User: The target is a bacterial acylphosphatase.

Target sequence: MAIKKKTVKVSHRAHVFYAGRVQGVGFRYTAEKIALEIGLVGWVKNLPDNRVEIVCEGSAVQIQKFLEGIKTSFLGPYIKKVTCNWEKPIGQFKDFSVEFCC

Starting antibody Fv: VH: QVQLVQSGAEVKKPGASVKVSCKASGYTFTSYAMNWVRQATGQGLEWMGWILANTGSTGYAQKFQGRVTMTRNTSISTAYMELSSLRSEDTAVYYCARSLEEIIFGIIGYWGQGTTVTVSS VL: QSVLTQPPSVSAAPGQKVTISCSGSSSNFRYNLVSWYQQLPGTAPKLLIYDANKRPSGIPDRFSGSKSGTSATLGITGLQTGDEADYYCGTIELDDEPSLVFGGGTKLTVL

The predicted pose of the binder on its target:
């Protein structure tokens, strides 16, 4: 069940960690909403160390819009640190989902 | 402390190529994009392109597409910009410029000292 | 291929305030991805302002930034002779690939 409108081709992958007051504030729901509106694929999940982890794939423009969208949303003030790595895309994602850590 | 140290000045003839290096230190080289920006004497800043240090993926300004090649060697934390088929209007100072944050391509946090490339007959 | 327009020059006396404008499109400024760079004579540019209004460590608070829909503004108060430099705004364009766009630059003369 894909709701993407603007994904043309996966050419980039970003692996992102958010630290701060990022759990229990609607982070994962908001990230999913933004990713689906842009057309990114991947996932978001909470980590046991109170961070939020995102893996996303899409174009460089899509990923940049996604990250800036989070930064400028109501989530922005809750974020103390962002760590991000660009990676070679794997191409295994079909949608963007909320994942649940064990 | 972030440092970007560029190779020395170059004098080239029209039709030649130049390759400028930019050695990075003080940060995790593979976590950031590197931009290249040039400036002719008395002129403004002109963006040439970016390279993602980890993946080697590039995006070039349309003006330079086909003449510019950006590469890197992650084992020595060094980025390169090669410009071919040089013309006199390519005479400029060339800067490497690291993005401020790990993913943002458009905000430059740190600049190299610049490399003067002179193209003359 | 957006264009960021700056006045070519501004001047003011020591101790005064000056502003430098940077005009673009609404899409240029939608994401707060506006930066300002200072280039002292004979040197590389230096980041002064990022995210439209934030200062990196080491930049005094007499430098400030703001934006509105189609423009951004750099403000400098308490002008010093050492502020005489070229000032560039910059942003990104997010069409096909991310690309960086600079304004044409503004020469500040401190009289």
């Amino acid at each position: 069940m894909a709701i993407k409108k603007k994904t043309v081709k996966v050419s980039h992958r970003a692996h992102v960690f958010y630290a701060g007051r990022v759990q229990g504030v609607g982070f994962r729901y908001t990230a999913e909403k933004i990713a689906l509106e842009i057309g990114l694929v991947g996932w978001v999940k909470n980590l046991p160390d109170n961070r939020v982890e995102i893996v996303c794939e899409g174009s460089a423009v899509q990923i940049q819009k996604f990250l800036e969208g989070i930064k400028t949303s109501f989530l922005g003030p809750y974020i103390k640190k962002v760590t991000c790595n660009w990676e070679k895309p794997i191409g295994q994602f079909k949608d963007f989902s909320v994942e649940f850590c064990c | 402390q972030v440092q970007l140290v560029q190779s020395g000045a170059e004098v080239k003839k029209p039709g030649a190529s130049v390759k400028v290096s930019c050695k990075a230190s003080g940060y995790t080289f593979t976590s950031y994009a590197m931009n290249w920006v040039r400036q002719a004497t008395g002129q403004g800043l002109e963006w040439m392109g970016w390279i993602l240090a980890n993946t080697g993926s590039t995006g070039y300004a349309q003006k330079f597409q086909g003449r510019v090649t950006m590469t890197r060697n992650t084992s020595i934390s060094t980025a390169y910009m090669e410009l071919s088929s040089l013309r006199s209007e390519d005479t400029a100072v060339y800067y490497c410029a690291r993005s401020l944050e790990e993913i943002i391509f458009g905000i430059i946090g740190y600049w190299g000292q610049g490399t003067t490339v002179t193209v003359s007959s | 291929q957006s264009v960021l327009t700056q006045p070519p020059s501004v001047s003011a006396a020591p101790g005064q305030k000056v502003t430098i404008s940077c005009s673009g499109s609404s899409s240029n400024f939608r994401y707060n991805l506006v930066s300002w760079y200072q280039q002292l004579p004979g040197t590389a540019p230096k980041l002064l302002i990022y995210d439209a209004n934030k200062r990196p460590s080491g930049i005094p608070d007499r430098f400030s930034g703001s934006k509105s829909g189609t423009s951004a503004t750099l403000g400098i108060t308490g002008l010093q002779t050492g502020d005489e430099a070229d000032y560039y705004c910059g942003t990104i364009e997010l069409d096909d690939e991310p690309s960086l766009v600079f304004g044409g630059g503004t020469k500040l003369t401190v009289l």

Reply: All structures and effects described here are computed predictions, and none comes from a measurement.

User: With each chain numbered sequentially, what does light-chain L33I do?

Reply: Predicted affinity falls sharply. Light-chain Leu33, in CDR-L1, rests against target Glu68, but with isoleucine the antibody cannot be placed reliably, so there are no new contacts to interpret. The two side chains are equal in size, which suggests that branching next to the backbone fits poorly here.

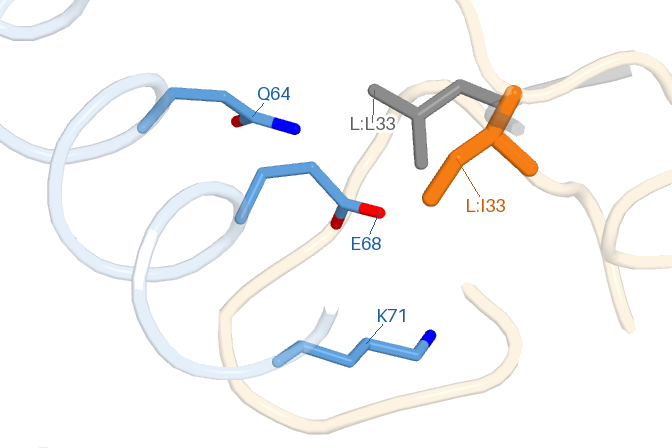
Light-chain L33I laid onto the earlier pose, with the old side chain gray, the new one orange, and target Gln64, Glu68 and Lys71 blue. The close-ups each come from a single predicted structure, whose polar contacts are dashed; some don't hold up in repeat predictions, and the text doesn't count them.

User: How about light-chain L94F?

Reply: It ranks far worse than the starting design. Leu94 in CDR-L3 lies against Gln64 and Lys65 on a target helix. The variant yields no trustworthy binding geometry, so it is only an inference that a rigid ring is too bulky for this spot.

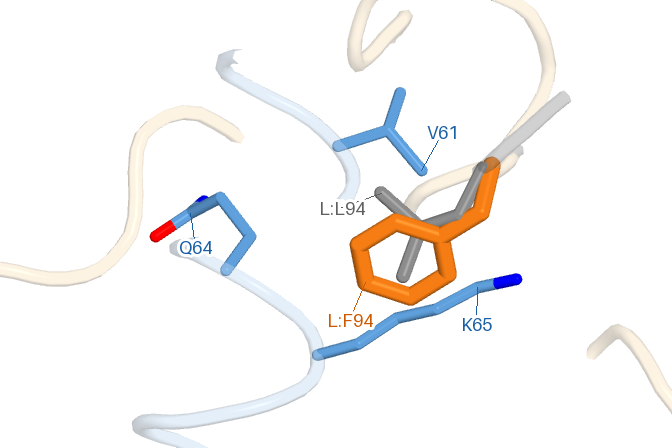
Light-chain L94F beside target Val61, Gln64 and Lys65.

User: What happens with heavy-chain E102Q?

Reply: This mutation is expected to enhance affinity, and the variant becomes the working design. Glu102 in CDR-H3 touches target Thr83 and Cys84 and hydrogen bonds to the Cys84 backbone. Glutamine keeps these contacts and adds a hydrogen bond from its own backbone to target Trp86.

Next door, heavy-chain Ile103 gains a backbone hydrogen bond to target Gln64 and contact with Val82, although it and heavy-chain Thr55 leave Trp86. A neutral amide is probably easier to bury against this strand than a charged carboxylate.

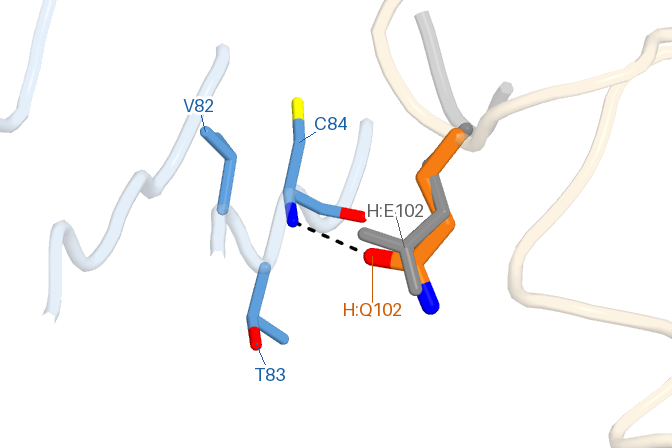
Heavy-chain E102Q with target Val82, Thr83 and Cys84.

User: And light-chain L94H?

Reply: The calculation disfavors it. Histidine keeps leucine's contact with target Lys65 and hydrogen bonds to Glu68, but gives up the packing on Gln64. Taken with the phenylalanine trial, this suggests that an aliphatic side chain fits this helix surface better than a flat ring does.

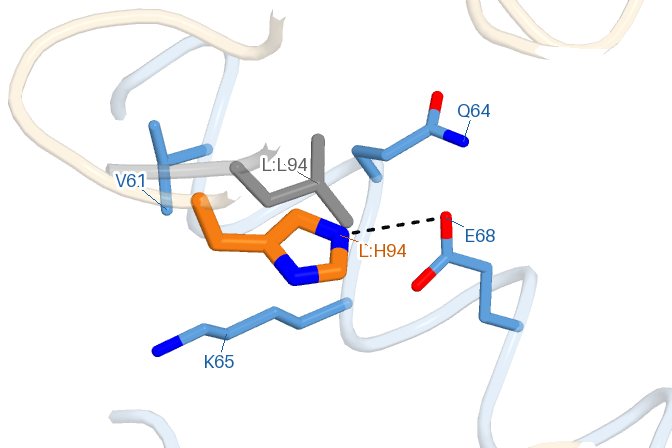
Light-chain L94H among target Val61, Gln64, Lys65 and Glu68.

User: What does heavy-chain T55K do?

Reply: It is expected to reduce affinity greatly. Thr55 in CDR-H2 sits against target Glu87 and Lys88, whereas lysine lies against target His12 and forms no salt bridge with Glu87. Heavy-chain Ile103 also loses its hold on target Gln64, Leu67 and Val82. A long, charged side chain seems unable to replace threonine's close packing.

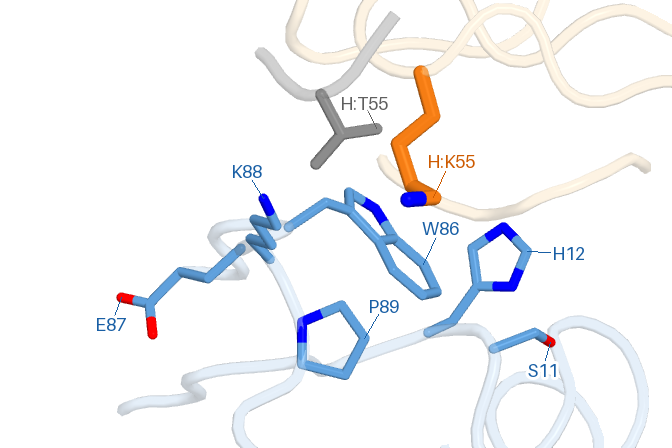
Heavy-chain T55K with target residues including His12, Trp86, Glu87 and Lys88.

User: What about heavy-chain T55V?

Reply: Predicted affinity is about the same, so threonine stays. Valine has a similar branched shape and keeps the contacts with target Glu87 and Lys88, implying that the hydroxyl is dispensable. Elsewhere, heavy-chain Ser57 gains a hydrogen bond to target His12, while heavy-chain Ile103 loses its bond to Gln64.

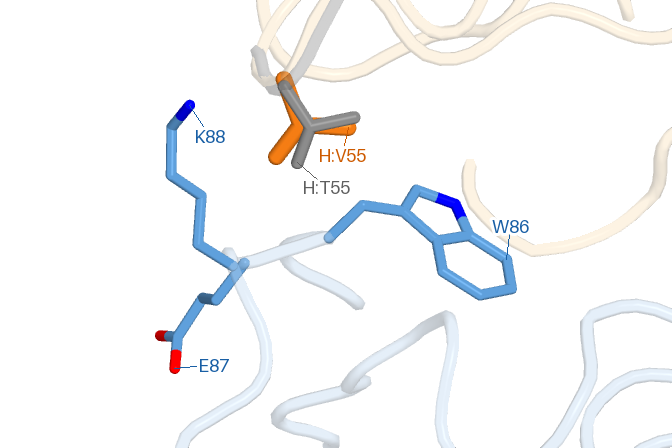
Heavy-chain T55V beside target Trp86, Glu87 and Lys88.

User: How does light-chain N32Y fare?

Reply: It ranks about level with the working design and is not kept. Asn32 in CDR-L1 has no consistent target contact, while tyrosine touches target Glu68 and Thr72 and hydrogen bonds to Glu68. Light-chain Arg30 also forms a salt bridge with Glu68. Losses may offset these gains: heavy-chain Ile103 lets go of target Gln64 and Cys84, and light-chain Tyr31 leaves Lys65.

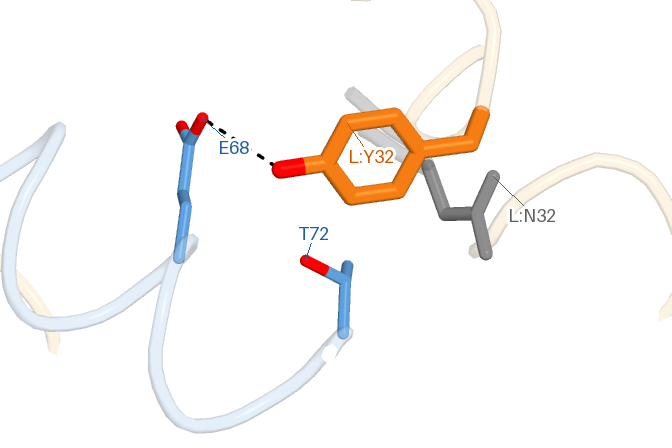
Light-chain N32Y with target Glu68 and Thr72.

User: And heavy-chain F105E?

Reply: This is computed to be highly unfavorable. Phe105 in CDR-H3 covers target Ala60 and Trp86, whereas glutamate only grazes Gln64. Heavy-chain Thr55 and Ile103 lose contacts too. A carboxylate is likely a poor substitute for an aromatic ring on this nonpolar patch.

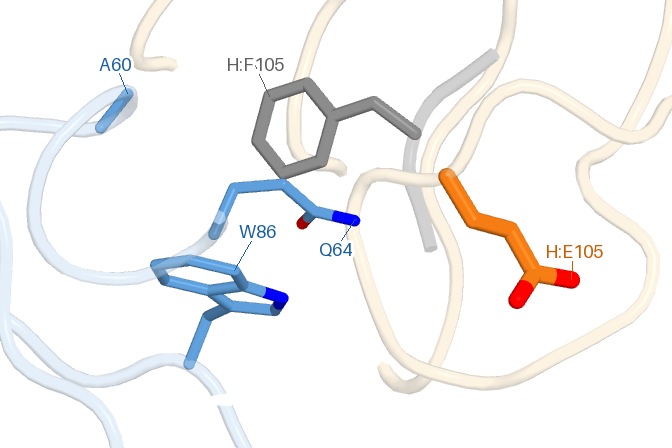
Heavy-chain F105E near target Ala60, Gln64 and Trp86.

User: What is the effect of light-chain D95E?

Reply: The ranking hardly moves, and the working design stands. Asp95 in CDR-L3 only brushes target Val61, as does the longer glutamate. A salt bridge from heavy-chain Glu101 to target Lys71 disappears without an evident cost.

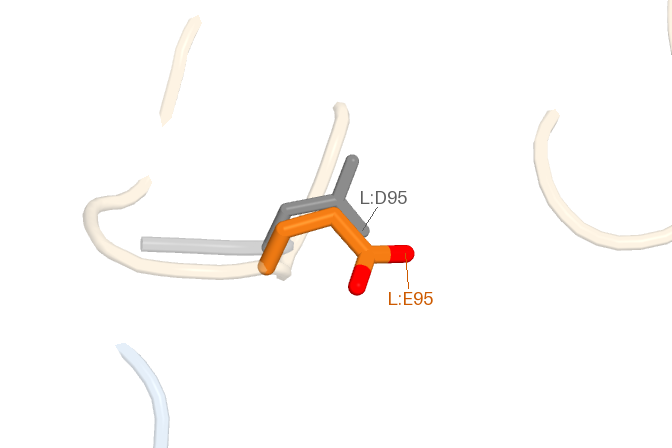
Light-chain D95E, with no target residue close enough to draw.

User: And light-chain D95Q, which removes the charge?

Reply: Predicted affinity is again essentially unchanged, so aspartate remains. Glutamine makes the same glancing contact with target Val61. This position appears too peripheral for these changes in length or charge to matter.

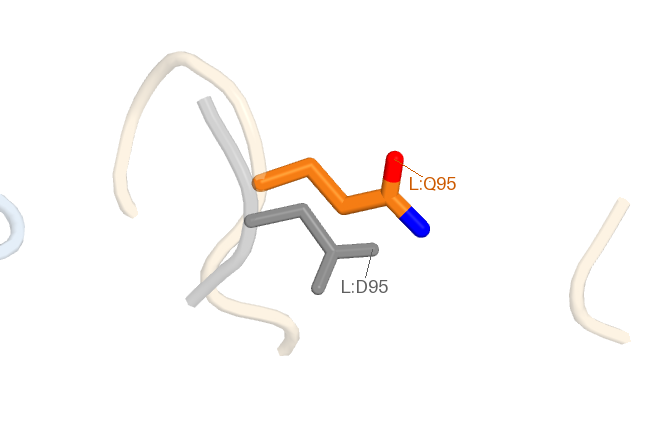
Light-chain D95Q, with no target residue within drawing range.

User: What does heavy-chain T55S do?

Reply: It is strongly disfavored by the calculation. Serine fails to hold threonine's contacts with target Glu87 and Lys88. Heavy-chain Ile103 also comes away from target Val82, and heavy-chain Phe105 from Trp86. Since valine is tolerated and serine and lysine are not, the likely requirement is a compact, branched side chain with a methyl group for packing.

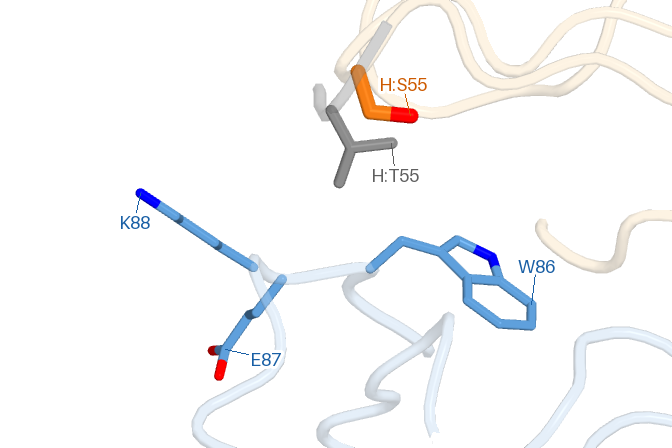
Heavy-chain T55S alongside target Trp86, Glu87 and Lys88.

User: How about heavy-chain I104F?

Reply: Predicted affinity rises, and the mutation joins E102Q in the working design. Ile104 in CDR-H3 only skims target Gln64, Glu68 and Lys71, while phenylalanine settles against Leu67, Glu68 and Lys71. The larger ring plausibly fills space over the leucine and the carbon portions of the two charged side chains. Light-chain Arg30 also gains a salt bridge with target Glu68, as light-chain Tyr31 loses contact with Lys65.

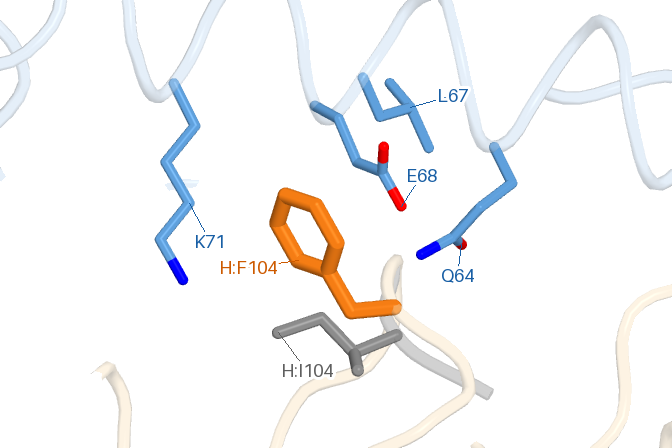
Heavy-chain I104F with target Gln64, Leu67, Glu68 and Lys71.

User: What happens with heavy-chain F105R?

Reply: It ranks far worse. In the working design, heavy-chain Phe105 lies against target Trp86, and its backbone hydrogen bonds to Gln64. Arginine instead forms a salt bridge with target Glu68 and sits beside the like-charged Lys71, while heavy-chain Phe104 loses Leu67 and Glu68. Both charges fare badly at this position, which points to the loss of nonpolar packing on Trp86 as a shared cause.

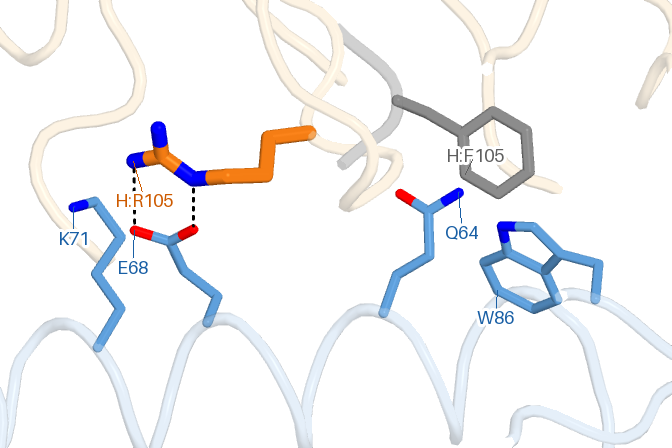
Heavy-chain F105R among target Gln64, Glu68, Lys71 and Trp86.

User: And light-chain Y31F?

Reply: The calculation favors it, and it enters the working design. Tyr31 in CDR-L1 touches target Glu68 and Thr72, yet phenylalanine makes no persistent target contact. Meanwhile, heavy-chain Phe104 gains packing on target Gln64. Removing the hydroxyl may let the neighboring loops settle differently, but the contacts do not clearly explain the gain.

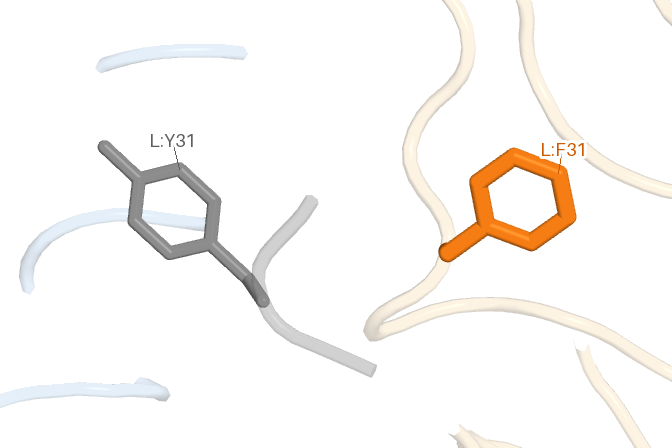
Light-chain Y31F, with the earlier binder laid onto the variant's pose and no target residue near enough to draw.

User: What about heavy-chain L52I?

Reply: It is computed to be roughly neutral, so leucine stays. Either side chain at this CDR-H2 position rests on target Trp86, a contact that seems indifferent to where the side chain branches.

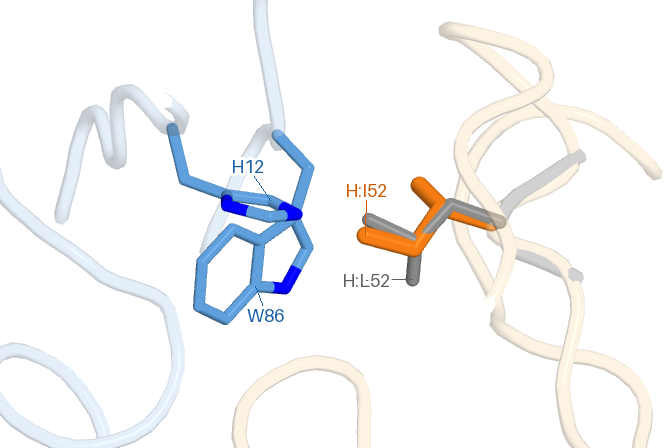
Heavy-chain L52I beside target His12 and Trp86.

User: Which design ranks best overall?

Reply: The one carrying heavy-chain E102Q and I104F with light-chain Y31F. It ranks far better than the start, and its interface is predicted with confidence.

Final sequence: VH: QVQLVQSGAEVKKPGASVKVSCKASGYTFTSYAMNWVRQATGQGLEWMGWILANTGSTGYAQKFQGRVTMTRNTSISTAYMELSSLRSEDTAVYYCARSLEQIFFGIIGYWGQGTTVTVSS VL: QSVLTQPPSVSAAPGQKVTISCSGSSSNFRFNLVSWYQQLPGTAPKLLIYDANKRPSGIPDRFSGSKSGTSATLGITGLQTGDEADYYCGTIELDDEPSLVFGGGTKLTVL

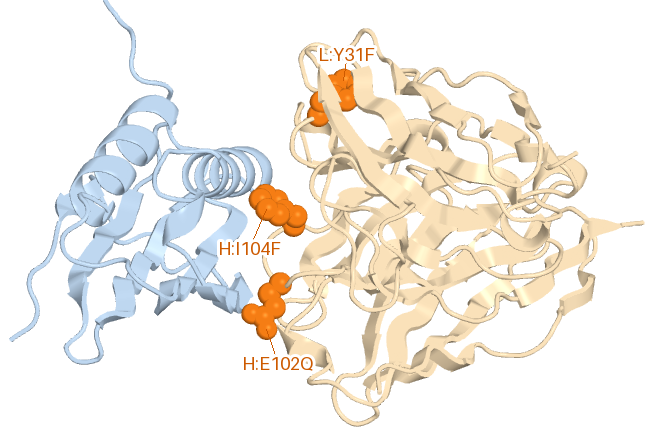
The final complex, with the target pale blue, the binder pale orange, and side chains that differ from the start as orange spheres.

User: What does this target want from a binder?

Reply: The predictions favor a largely nonpolar CDR-H3 spanning the target's helix and strand. On the heavy chain, that means a neutral amide at 102 to hydrogen bond with the target Cys84 backbone, and Ile103 against target Leu67, Val82 and Cys84. Aromatic rings are favored at 104, over the helix from Gln64 to Lys71, and at 105, on target Trp86. In CDR-H2, leucine or isoleucine at 52 meets that same tryptophan, Asn54 bonds to its backbone, and threonine or valine at 55 fits against target Glu87 and Lys88.

On the light chain, the predictions prefer leucine at 33 and 94 along the target helix, and phenylalanine over tyrosine at 31. Light-chain Arg30 and Asp51 form modelled salt bridges with target Glu68 and Lys71, though no trial mutates either.

The changes to avoid, as computed, are a charge at heavy-chain 105, serine or lysine at heavy-chain 55, isoleucine at light-chain 33 and an aromatic ring at light-chain 94. In these trials, a new hydrogen bond or salt bridge does not raise predicted affinity when the mutated side chain gives up its packing to make it.